# Reading mutations in a minibinder against a DUF1934 protein

Target, a DUF1934 domain-containing protein from Apilactobacillus: MHRSRNQQIKINLSTQIEQNSESNTFEFEVNGSIVEINDALYIRYNENNNASVPVTIKIPRNSEAIQLTRKAAGTHTKLFFNQGQVIPTKYLTPYGKIDIKVFTSHLEFKDESEKGSLSIDYIISDHHDILGRYKIRLQFAV

Starting binder, 70 residues: DERERLRRFVRRAAEKFTRALVRRYKRERGTDDPEEIRRFRDAAFDFLERNPDYLFEIPGSEVRARLARR

The predicted pose of the binder on its target:
């Protein structure tokens, strides 16, 4: 229980998004926190240090799925990641919801006392189409 | 042109998400009226293209900043 208190961290985040063999990479350096609550680690930050776009990543100590929650511009995205699994969720827009599936092809979390990293490769699809391919690379340090 | 590539990227994402929304709209409304579907599709697409935060982890503020650069 080495993170029972909120620890302030510096985060280097890279998100690569690929569609139709074309990709874009979005990189941010942000301040955030890490804390352990009830056998799960929580990483919290504001995307691009914008307080209107909070992100929470819940990382359970057991084999349960990693959960990413992002709130931006009236959206509430909740994604679930577990290595080699397809996990359904919902994506809400003002024009309706989309029933999506999240397939995680690569998932790695390393937590060292002064630093750590999270790597997630995933594909979002609905029942008919692949909506996008994503790579999250998050490095944090105290 | 990097701005034009980013616009196309966002447009393509908006097209995919719009197709998913249209399929749901047709199912939920029980409609096959082409003009009703076209109006919904065009409105949804225009909204998503202008609001990339709805396109699954595309950071809208960063997209807007890059498109505004000279």
């Amino acid at each position: 229980m080495h993170r029972s208190r909120n620890q302030q961290i510096k985060i280097n985040l890279s998100t690569q998004i690929e569609q139709n063999s074309e990709s874009n990479t979005f990189e941010f350096e942000v301040n955030g926190s890490i804390v352990e609550i009830n056998d799960a680690l929580y990483i919290r930050y504001n995307e691009n240090n914008n307080a209107s776009v909070p992100v929470t990543i819940k990382i359970p100590r057991n084999s349960e799925a990693i959960q990413l929650t992002r709130k931006a511009a009236g959206t509430h995205t909740k994604l679930f990641f577990n290595q080699g699994q397809v996990i359904p969720t919902k994506y809400l827009t003002p024009y309706g919801k989309i029933d999506i599936k999240v397939f995680t092809s690569h998932l790695e979390f390393k937590d060292e006392s002064e630093k750590g990293s999270l790597s997630i490769d995933y594909i979002i699809s609905d029942h008919h189409d692949i909506l996008g391919r994503y790579k999250i690379r998050l490095q944090f340090a105290v | 042109d990097e701005r034009e590539r980013l616009r196309r990227f966002v447009r393509r994402a908006a097209e995919k998400f719009t197709r998913a929304l249209v399929r749901r709209y047709k199912r939920e409304r029980g409609t096959d009226d082409p003009e009703e579907i076209r109006r919904f599709r065009d409105a949804a697409f225009d909204f998503l293209e202008r609001n990339p935060d709805y396109l699954f982890e595309i950071p809208g503020s960063e997209v807007r900043a890059r498109l505004a650069r000279r």

The site spans target strands and loops. It offers hydrophobic side chains such as I17, F26, Y91, Y95, I98 and L131, along with the acidic E22, D99, D126 and D129. Nothing here is measured: the structures and all effects on binding are model predictions.

Each mutant is built on and compared with the reference, the best design so far, and its mutations are kept only if it improves on that design. Mutations are always in the binder, and target residues are identified as such.

## Mutant 1

Q: Should I prioritize R5->E when choosing binders to make?

A: No particular reason; predicted binding is about unchanged. R5, in helix 1, only grazes target E22, and glutamate finds no steady partner. Reversing the charge probably costs little because the position is peripheral.

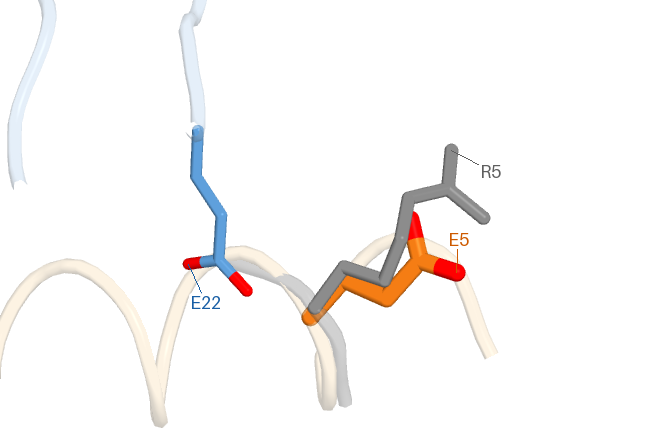
R5->E beside target E22, with the old side chain gray, the new one orange and target residues blue. Throughout, dashed lines are the polar contacts of just the one model drawn; the text counts only contacts that most of the models share.

## Mutant 2

Q: Do F9->I, F17->H and F47->I give the target a stronger partner?

A: No, a far weaker one is predicted. In helix 1, I9 trades target I17 and S23 for F26, while H17 keeps target Y91 but loses I98 and L131. In helix 2, I47 loses target P94. Replacing these large hydrophobic rings plausibly thins the packing, though no single mutation can be blamed.

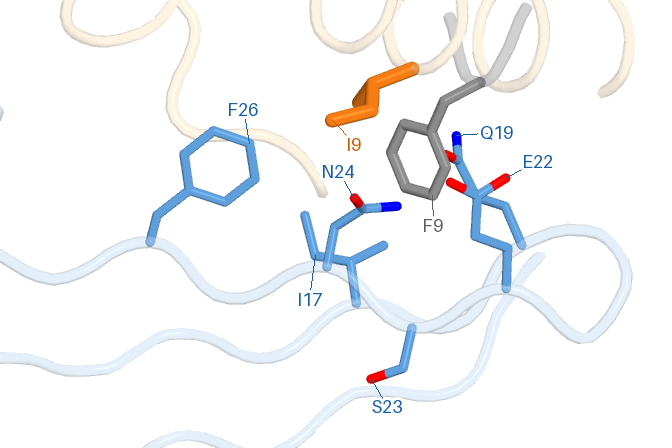
F9->I with target I17, Q19, S23, N24 and F26.

## Mutant 3

Q: Is complex formation favoured by F9->D, R12->K, Y54->R and E57->D?

A: It is predicted to be disfavoured. D9 abandons target I17 and puts negative charge near target E22, just as K12 loses arginine's salt bridge there. R54, in helix 3, loses target T93 and P94, while D57 in the following loop meets the hydrophobic target L79. Poorly placed charges are a likely cause.

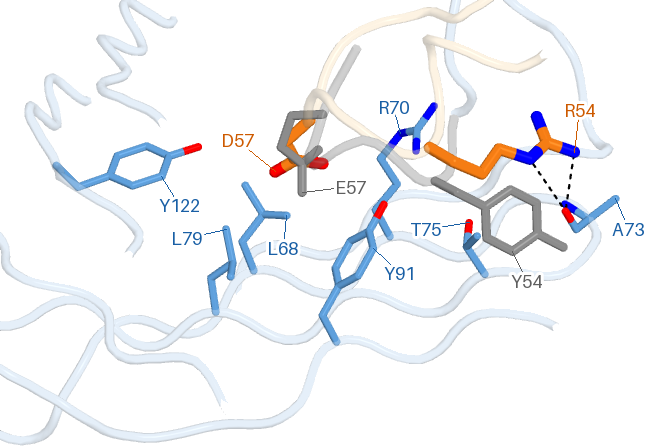
Y54->R and E57->D with target R70, A73, T75, L79 and Y91.

## Mutant 4

Q: Is Y54->T worth prioritizing?

A: Not especially; computed binding holds about level. Threonine gives up the ring's packing on target T93 and P94 and its hydrogen bond to target A73. It still lies against target A73 and T75 and keeps the backbone hydrogen bond to target Y91. The ring appears dispensable.

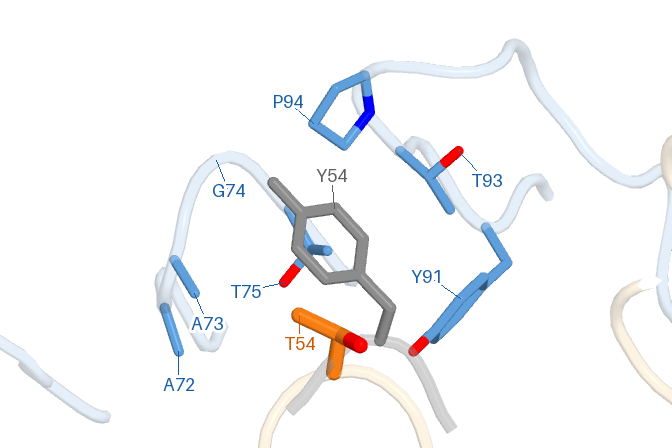
Y54->T with target A73, T75, Y91, T93 and P94.

## Mutant 5

Q: Could you check whether R23->Q, A44->S, Y54->Q and R66->Y make a stronger partner?

A: They make a far weaker one in the prediction. Q23, in helix 1, forfeits salt bridges to target D126 and D129. Y66, in helix 4, loses target F26 and a hydrogen bond to the target T25 backbone. S44 still touches target Y95, and Q54 hydrogen-bonds to target T75. Losing the arginines is the likeliest explanation.

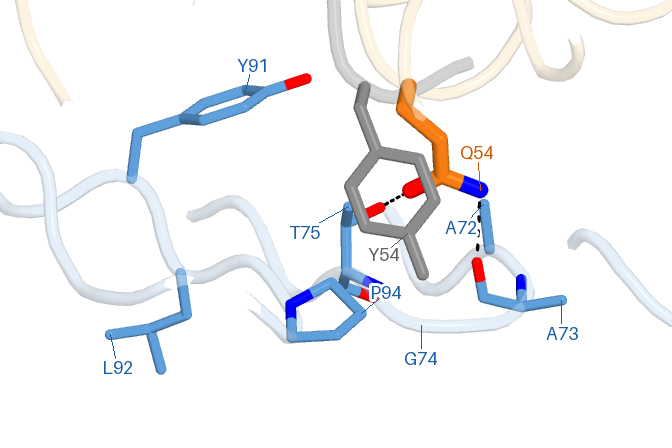
Y54->Q with target A73, T75, Y91 and P94.

## Mutant 6

Q: Do F17->W, R24->Q, E57->L and I58->V favour or disfavour the complex?

A: They are predicted to favour it, and this mutant becomes the reference. The larger W17 keeps target Y91, I98 and L131, reaches I124 and hydrogen-bonds to the L131 backbone. Q24 gives up a salt bridge to target D99 but removes a positive charge beside target K97. L57 replaces an acid near target E47 with packing on target L79 and Y91, while V58 makes only light contact. Fuller packing and less repulsion may both contribute.

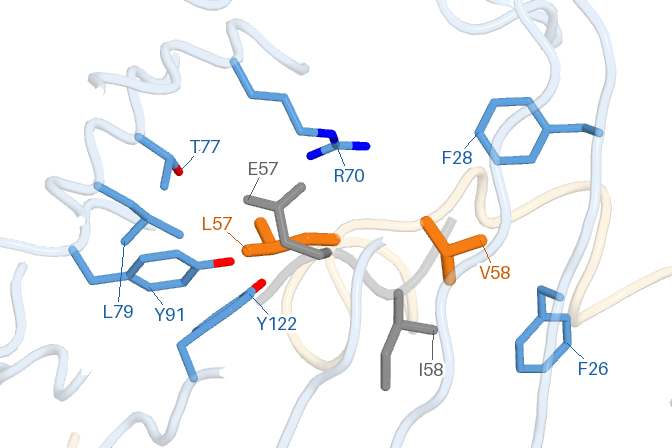
E57->L and I58->V with target F26, R70, L79 and Y91.

## Mutant 7

Q: Should A44->Y, E62->Y and R66->Q be a priority?

A: No; predicted binding falls. Y62, in helix 4, settles against target F26, E27 and F28, and Y44 stays on target Y95. Q66, however, loses arginine's hold on target T25 and F26. As in mutant 5, replacing R66 accompanies a decline, but so does replacing A44.

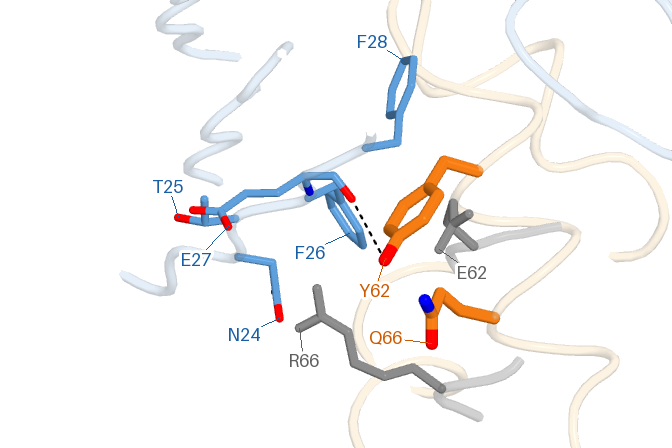
E62->Y and R66->Q with target T25, F26, E27 and F28.

## Mutant 8

Q: Does Y54->V give the target a stronger partner than the reference?

A: Yes, a stronger one is predicted, and V54 is carried forward. Valine gives up target T93 and P94 and a hydrogen bond to target T75, but nestles against T75 and Y91. Similarly shaped threonine was neutral in an earlier background, so a compact, nonpolar side chain may fit best. The contacts alone do not explain the gain.

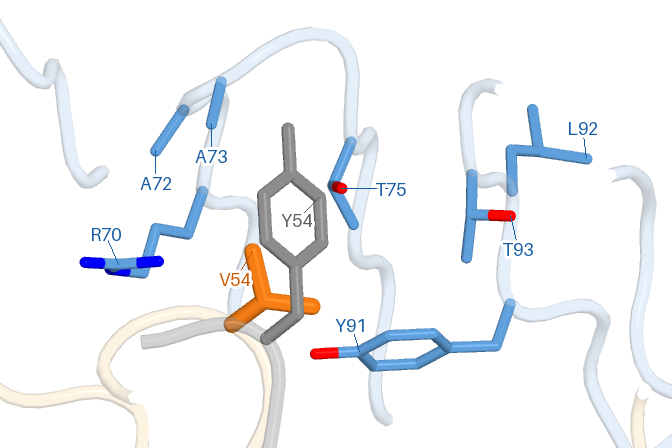
Y54->V with target A72, T75, Y91 and T93.

## Mutant 9

Q: Is complex formation favoured by R12->L, V54->Y and P59->I?

A: It is disfavoured in the model. L12 rests on target Q19 and N20 but cannot salt-bridge to target E22. I59 reaches target F26, yet removes a proline that may stiffen the binder's loop. Y54 regains target T93 and P94, but reverses the preceding gain, which may account for part of the decline.

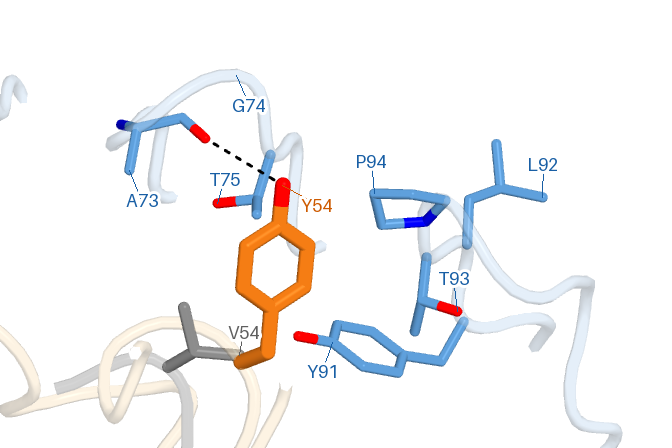
V54->Y with target T75, Y91, T93 and P94.

## Mutant 10

Q: Should I prioritize K16->N, L21->I, R23->T and A44->W?

A: No, deprioritize them; expected binding falls. N16 loses lysine's hydrogen bond to target N20, and T23 loses the salt bridges to target D126 and D129. I21 keeps target Y95 and I98, while W44 adds target T93. That extra packing apparently cannot offset the losses, among which R23 is again a suspect.

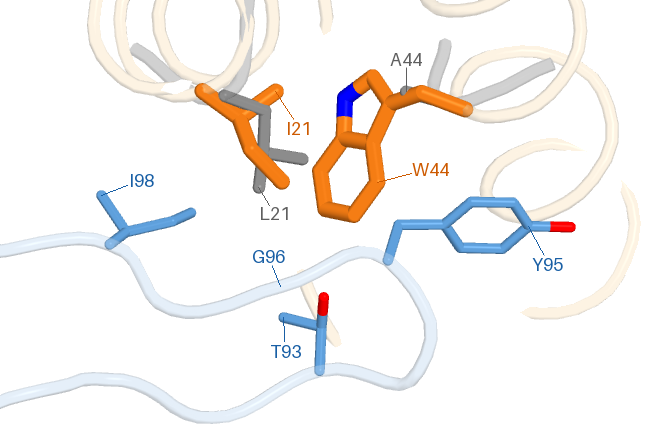
L21->I and A44->W with target T93, Y95 and I98.

## Mutant 11

Q: Do L48->F, L55->I and F56->L make a stronger partner?

A: Yes, a stronger one is predicted, and it becomes the reference. L48, in helix 2, has no steady target contact, whereas phenylalanine reaches target Y91 and T93. In helix 3, I55 keeps the backbone hydrogen bond to target Y134, and L56 stays on target I17. The new aromatic packing is an appealing explanation, but it is not tested alone.

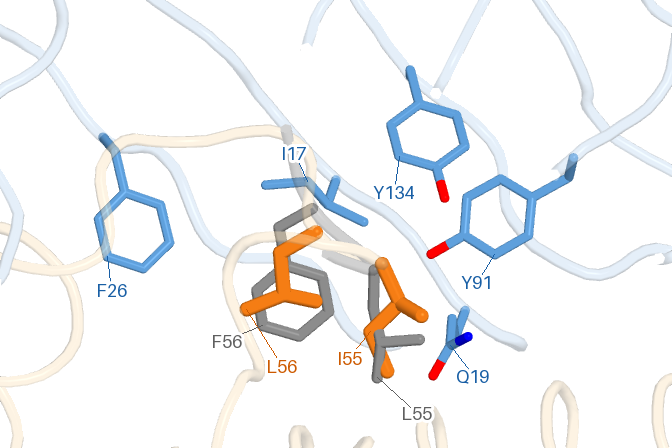
F56->L and L55->I with target I17, Y91 and Y134.

## Mutant 12

Q: Is the complex favoured or disfavoured by R5->Q, L21->P, I55->V and L57->V?

A: Strongly disfavoured, the model predicts. P21 loses target Y95 and G96, and proline, lacking a backbone NH, probably distorts helix 1. V55 loses the backbone hydrogen bond to target Y134, although V57 still touches that residue. Q5 drops a salt bridge that R5 now makes with target E22.

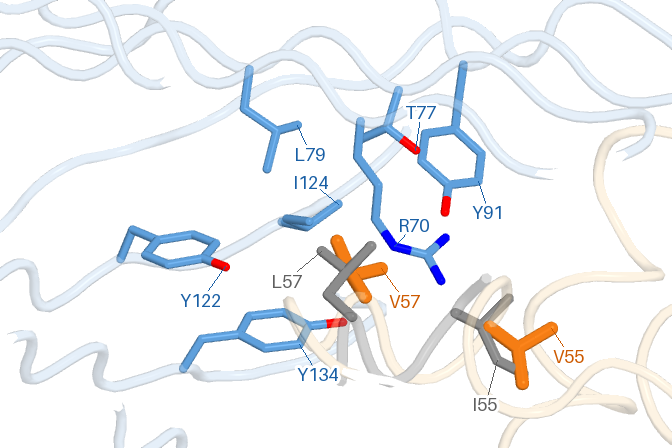
L57->V and I55->V with target L79, Y91 and Y134.

## Mutant 13

Q: Do R12->N, I55->L, V58->L and R64->T deserve priority?

A: No; predicted binding falls sharply. L55 loses the backbone hydrogen bond to target Y134, and T64 loses arginine's hydrogen bond to target N49. N12 gives up only faint contacts, while L58 adds target I17. Earlier designs make the Y134 bond with L55, so its loss may reflect a shifted loop more than leucine itself.

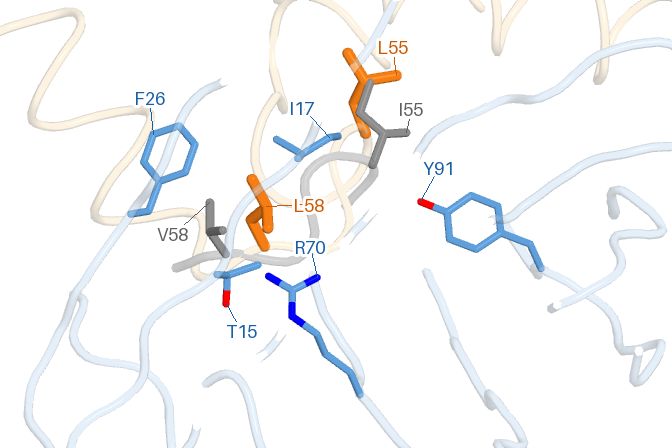
V58->L and I55->L with target T15, I17, F26, R70 and Y91.

## Mutant 14

Q: Does G60->L give the target a stronger partner?

A: No, an equivalent one is predicted. G60, in helix 4, merely brushes target N48 and N49, and leucine finds nothing steady to rest on. Nearby hydrogen bonds from binder S61 and R64 disappear without evident cost.

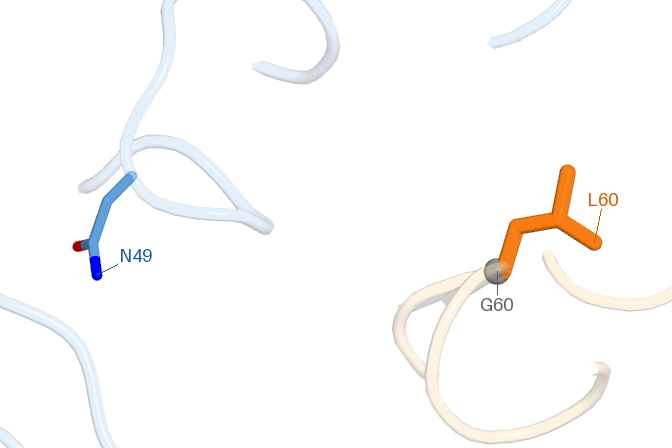
G60->L near target N49.

## Mutant 15

Q: Does F47->Y favour or disfavour complex formation?

A: Neither; predicted formation is essentially unaffected. The ring stays on target A73, P94 and Y95, and tyrosine adds hydrogen bonds to target A73 and T75. These may only repay the cost of taking a hydroxyl out of water. Binder F48 also slips off target Y91.

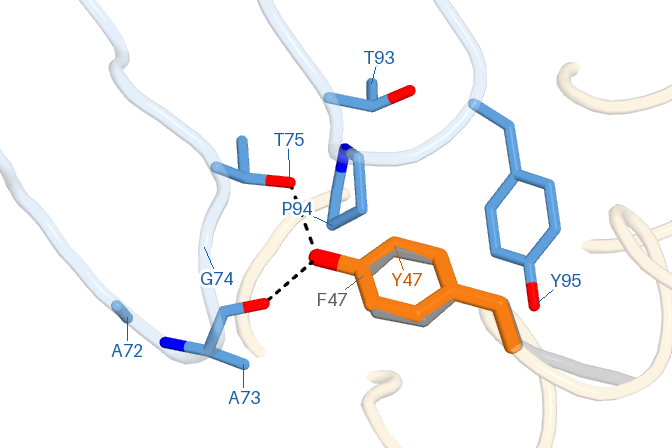
F47->Y with target A73, T75, P94 and Y95.

## Mutant 16

Q: Should I prioritize R5->T, R12->S and K16->Q?

A: No particular reason; modelled binding is about the same. T5 loses the salt bridge to target E22, S12 gains a hydrogen bond to target N20, and Q16 preserves lysine's bond to the target I130 backbone. This stretch of helix 1 seems to manage without these positive charges.

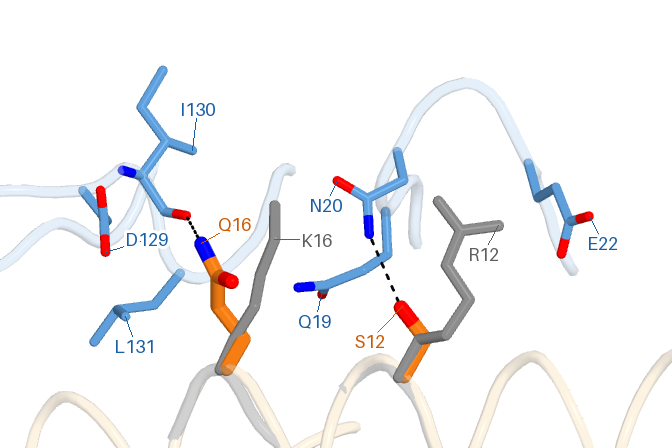
K16->Q and R12->S with target N20, E22, I130 and L131.

## Mutant 17

Q: Does A13->L make a stronger partner than the reference?

A: No, a comparable one is expected. Leucine keeps alanine's backbone hydrogen bond to target Q19 and adds packing against it. A hydrophobic side chain may gain little from so polar a neighbour.

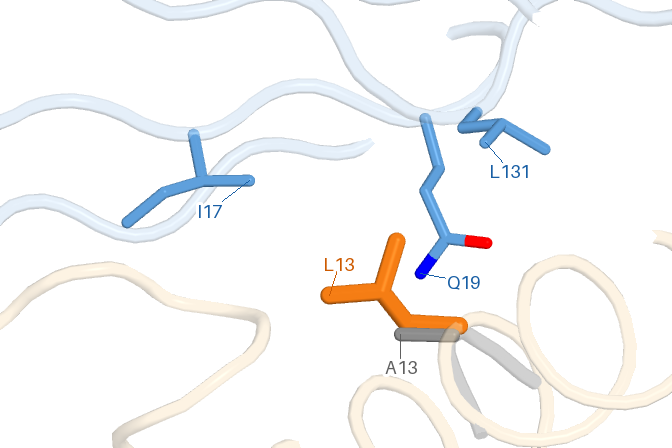
A13->L with target I17, Q19 and L131.

## Mutant 18

Q: Is complex formation favoured by Q24->N, F47->W and S61->D?

A: It is predicted to be disfavoured. The shorter N24 loses glutamine's hydrogen bonds to target D99 and its packing on target I98. D61 still touches target N48 but no longer bonds to its backbone. W47 adds target T93 while binder F48 loses target Y91, possibly through crowding.

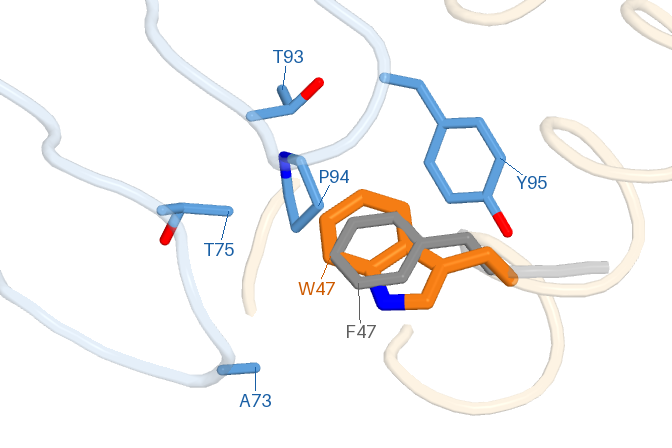
F47->W with target A73, T75, T93, P94 and Y95.

## The best design

Mutant 11 is the best overall and is predicted to bind far better than the start. It carries F17->W, R24->Q, L48->F, Y54->V, L55->I, F56->L, E57->L and I58->V.

Its sequence: DERERLRRFVRRAAEKWTRALVRQYKRERGTDDPEEIRRFRDAAFDFFERNPDVILLVPGSEVRARLARR

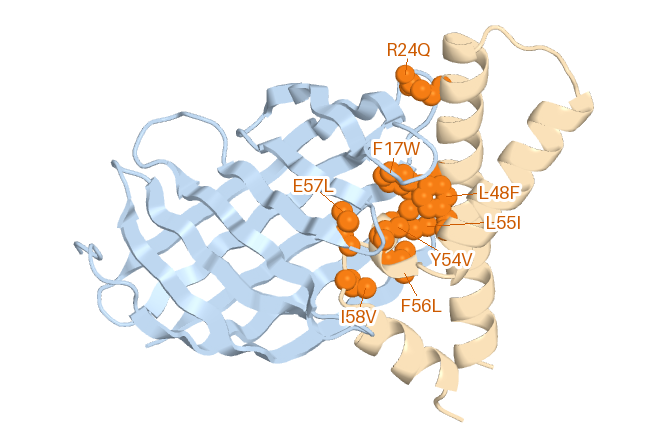
The final complex, with the target pale blue, the binder pale orange and side chains that differ from the start as orange spheres.

## What this target wants

The predictions favor hydrophobic packing bordered by well-placed polar side chains. In helix 1, that means F9 on target I17, a large aromatic at 17 against target Y91, I98, I124 and L131, and L21 on target Y95 and I98. Helix 2 presents F40 and either F47 or Y47 to target Y95, with F48 on target Y91 and T93. Binder positions 54 to 58 suit aliphatic side chains, with backbone hydrogen bonds to target R70, Y91 and Y134.

Around this core, the predictions favor R23 beside target D126 and D129, the neutral Q24 reaching target D99, and R66 on target T25 and F26. Among the gains, only V54 is tested alone, so the other preferences are inferred from grouped mutations and contacts.

Binder positions 5, 12, 13, 16 and 60 tolerate some substitutions without predicted benefit. Avoid proline within helix 1, smaller replacements for the contacting rings at 9, 17 and 47, and acids near target E47 or in place of F9. Added bulk and extra contacts do not by themselves improve predicted binding.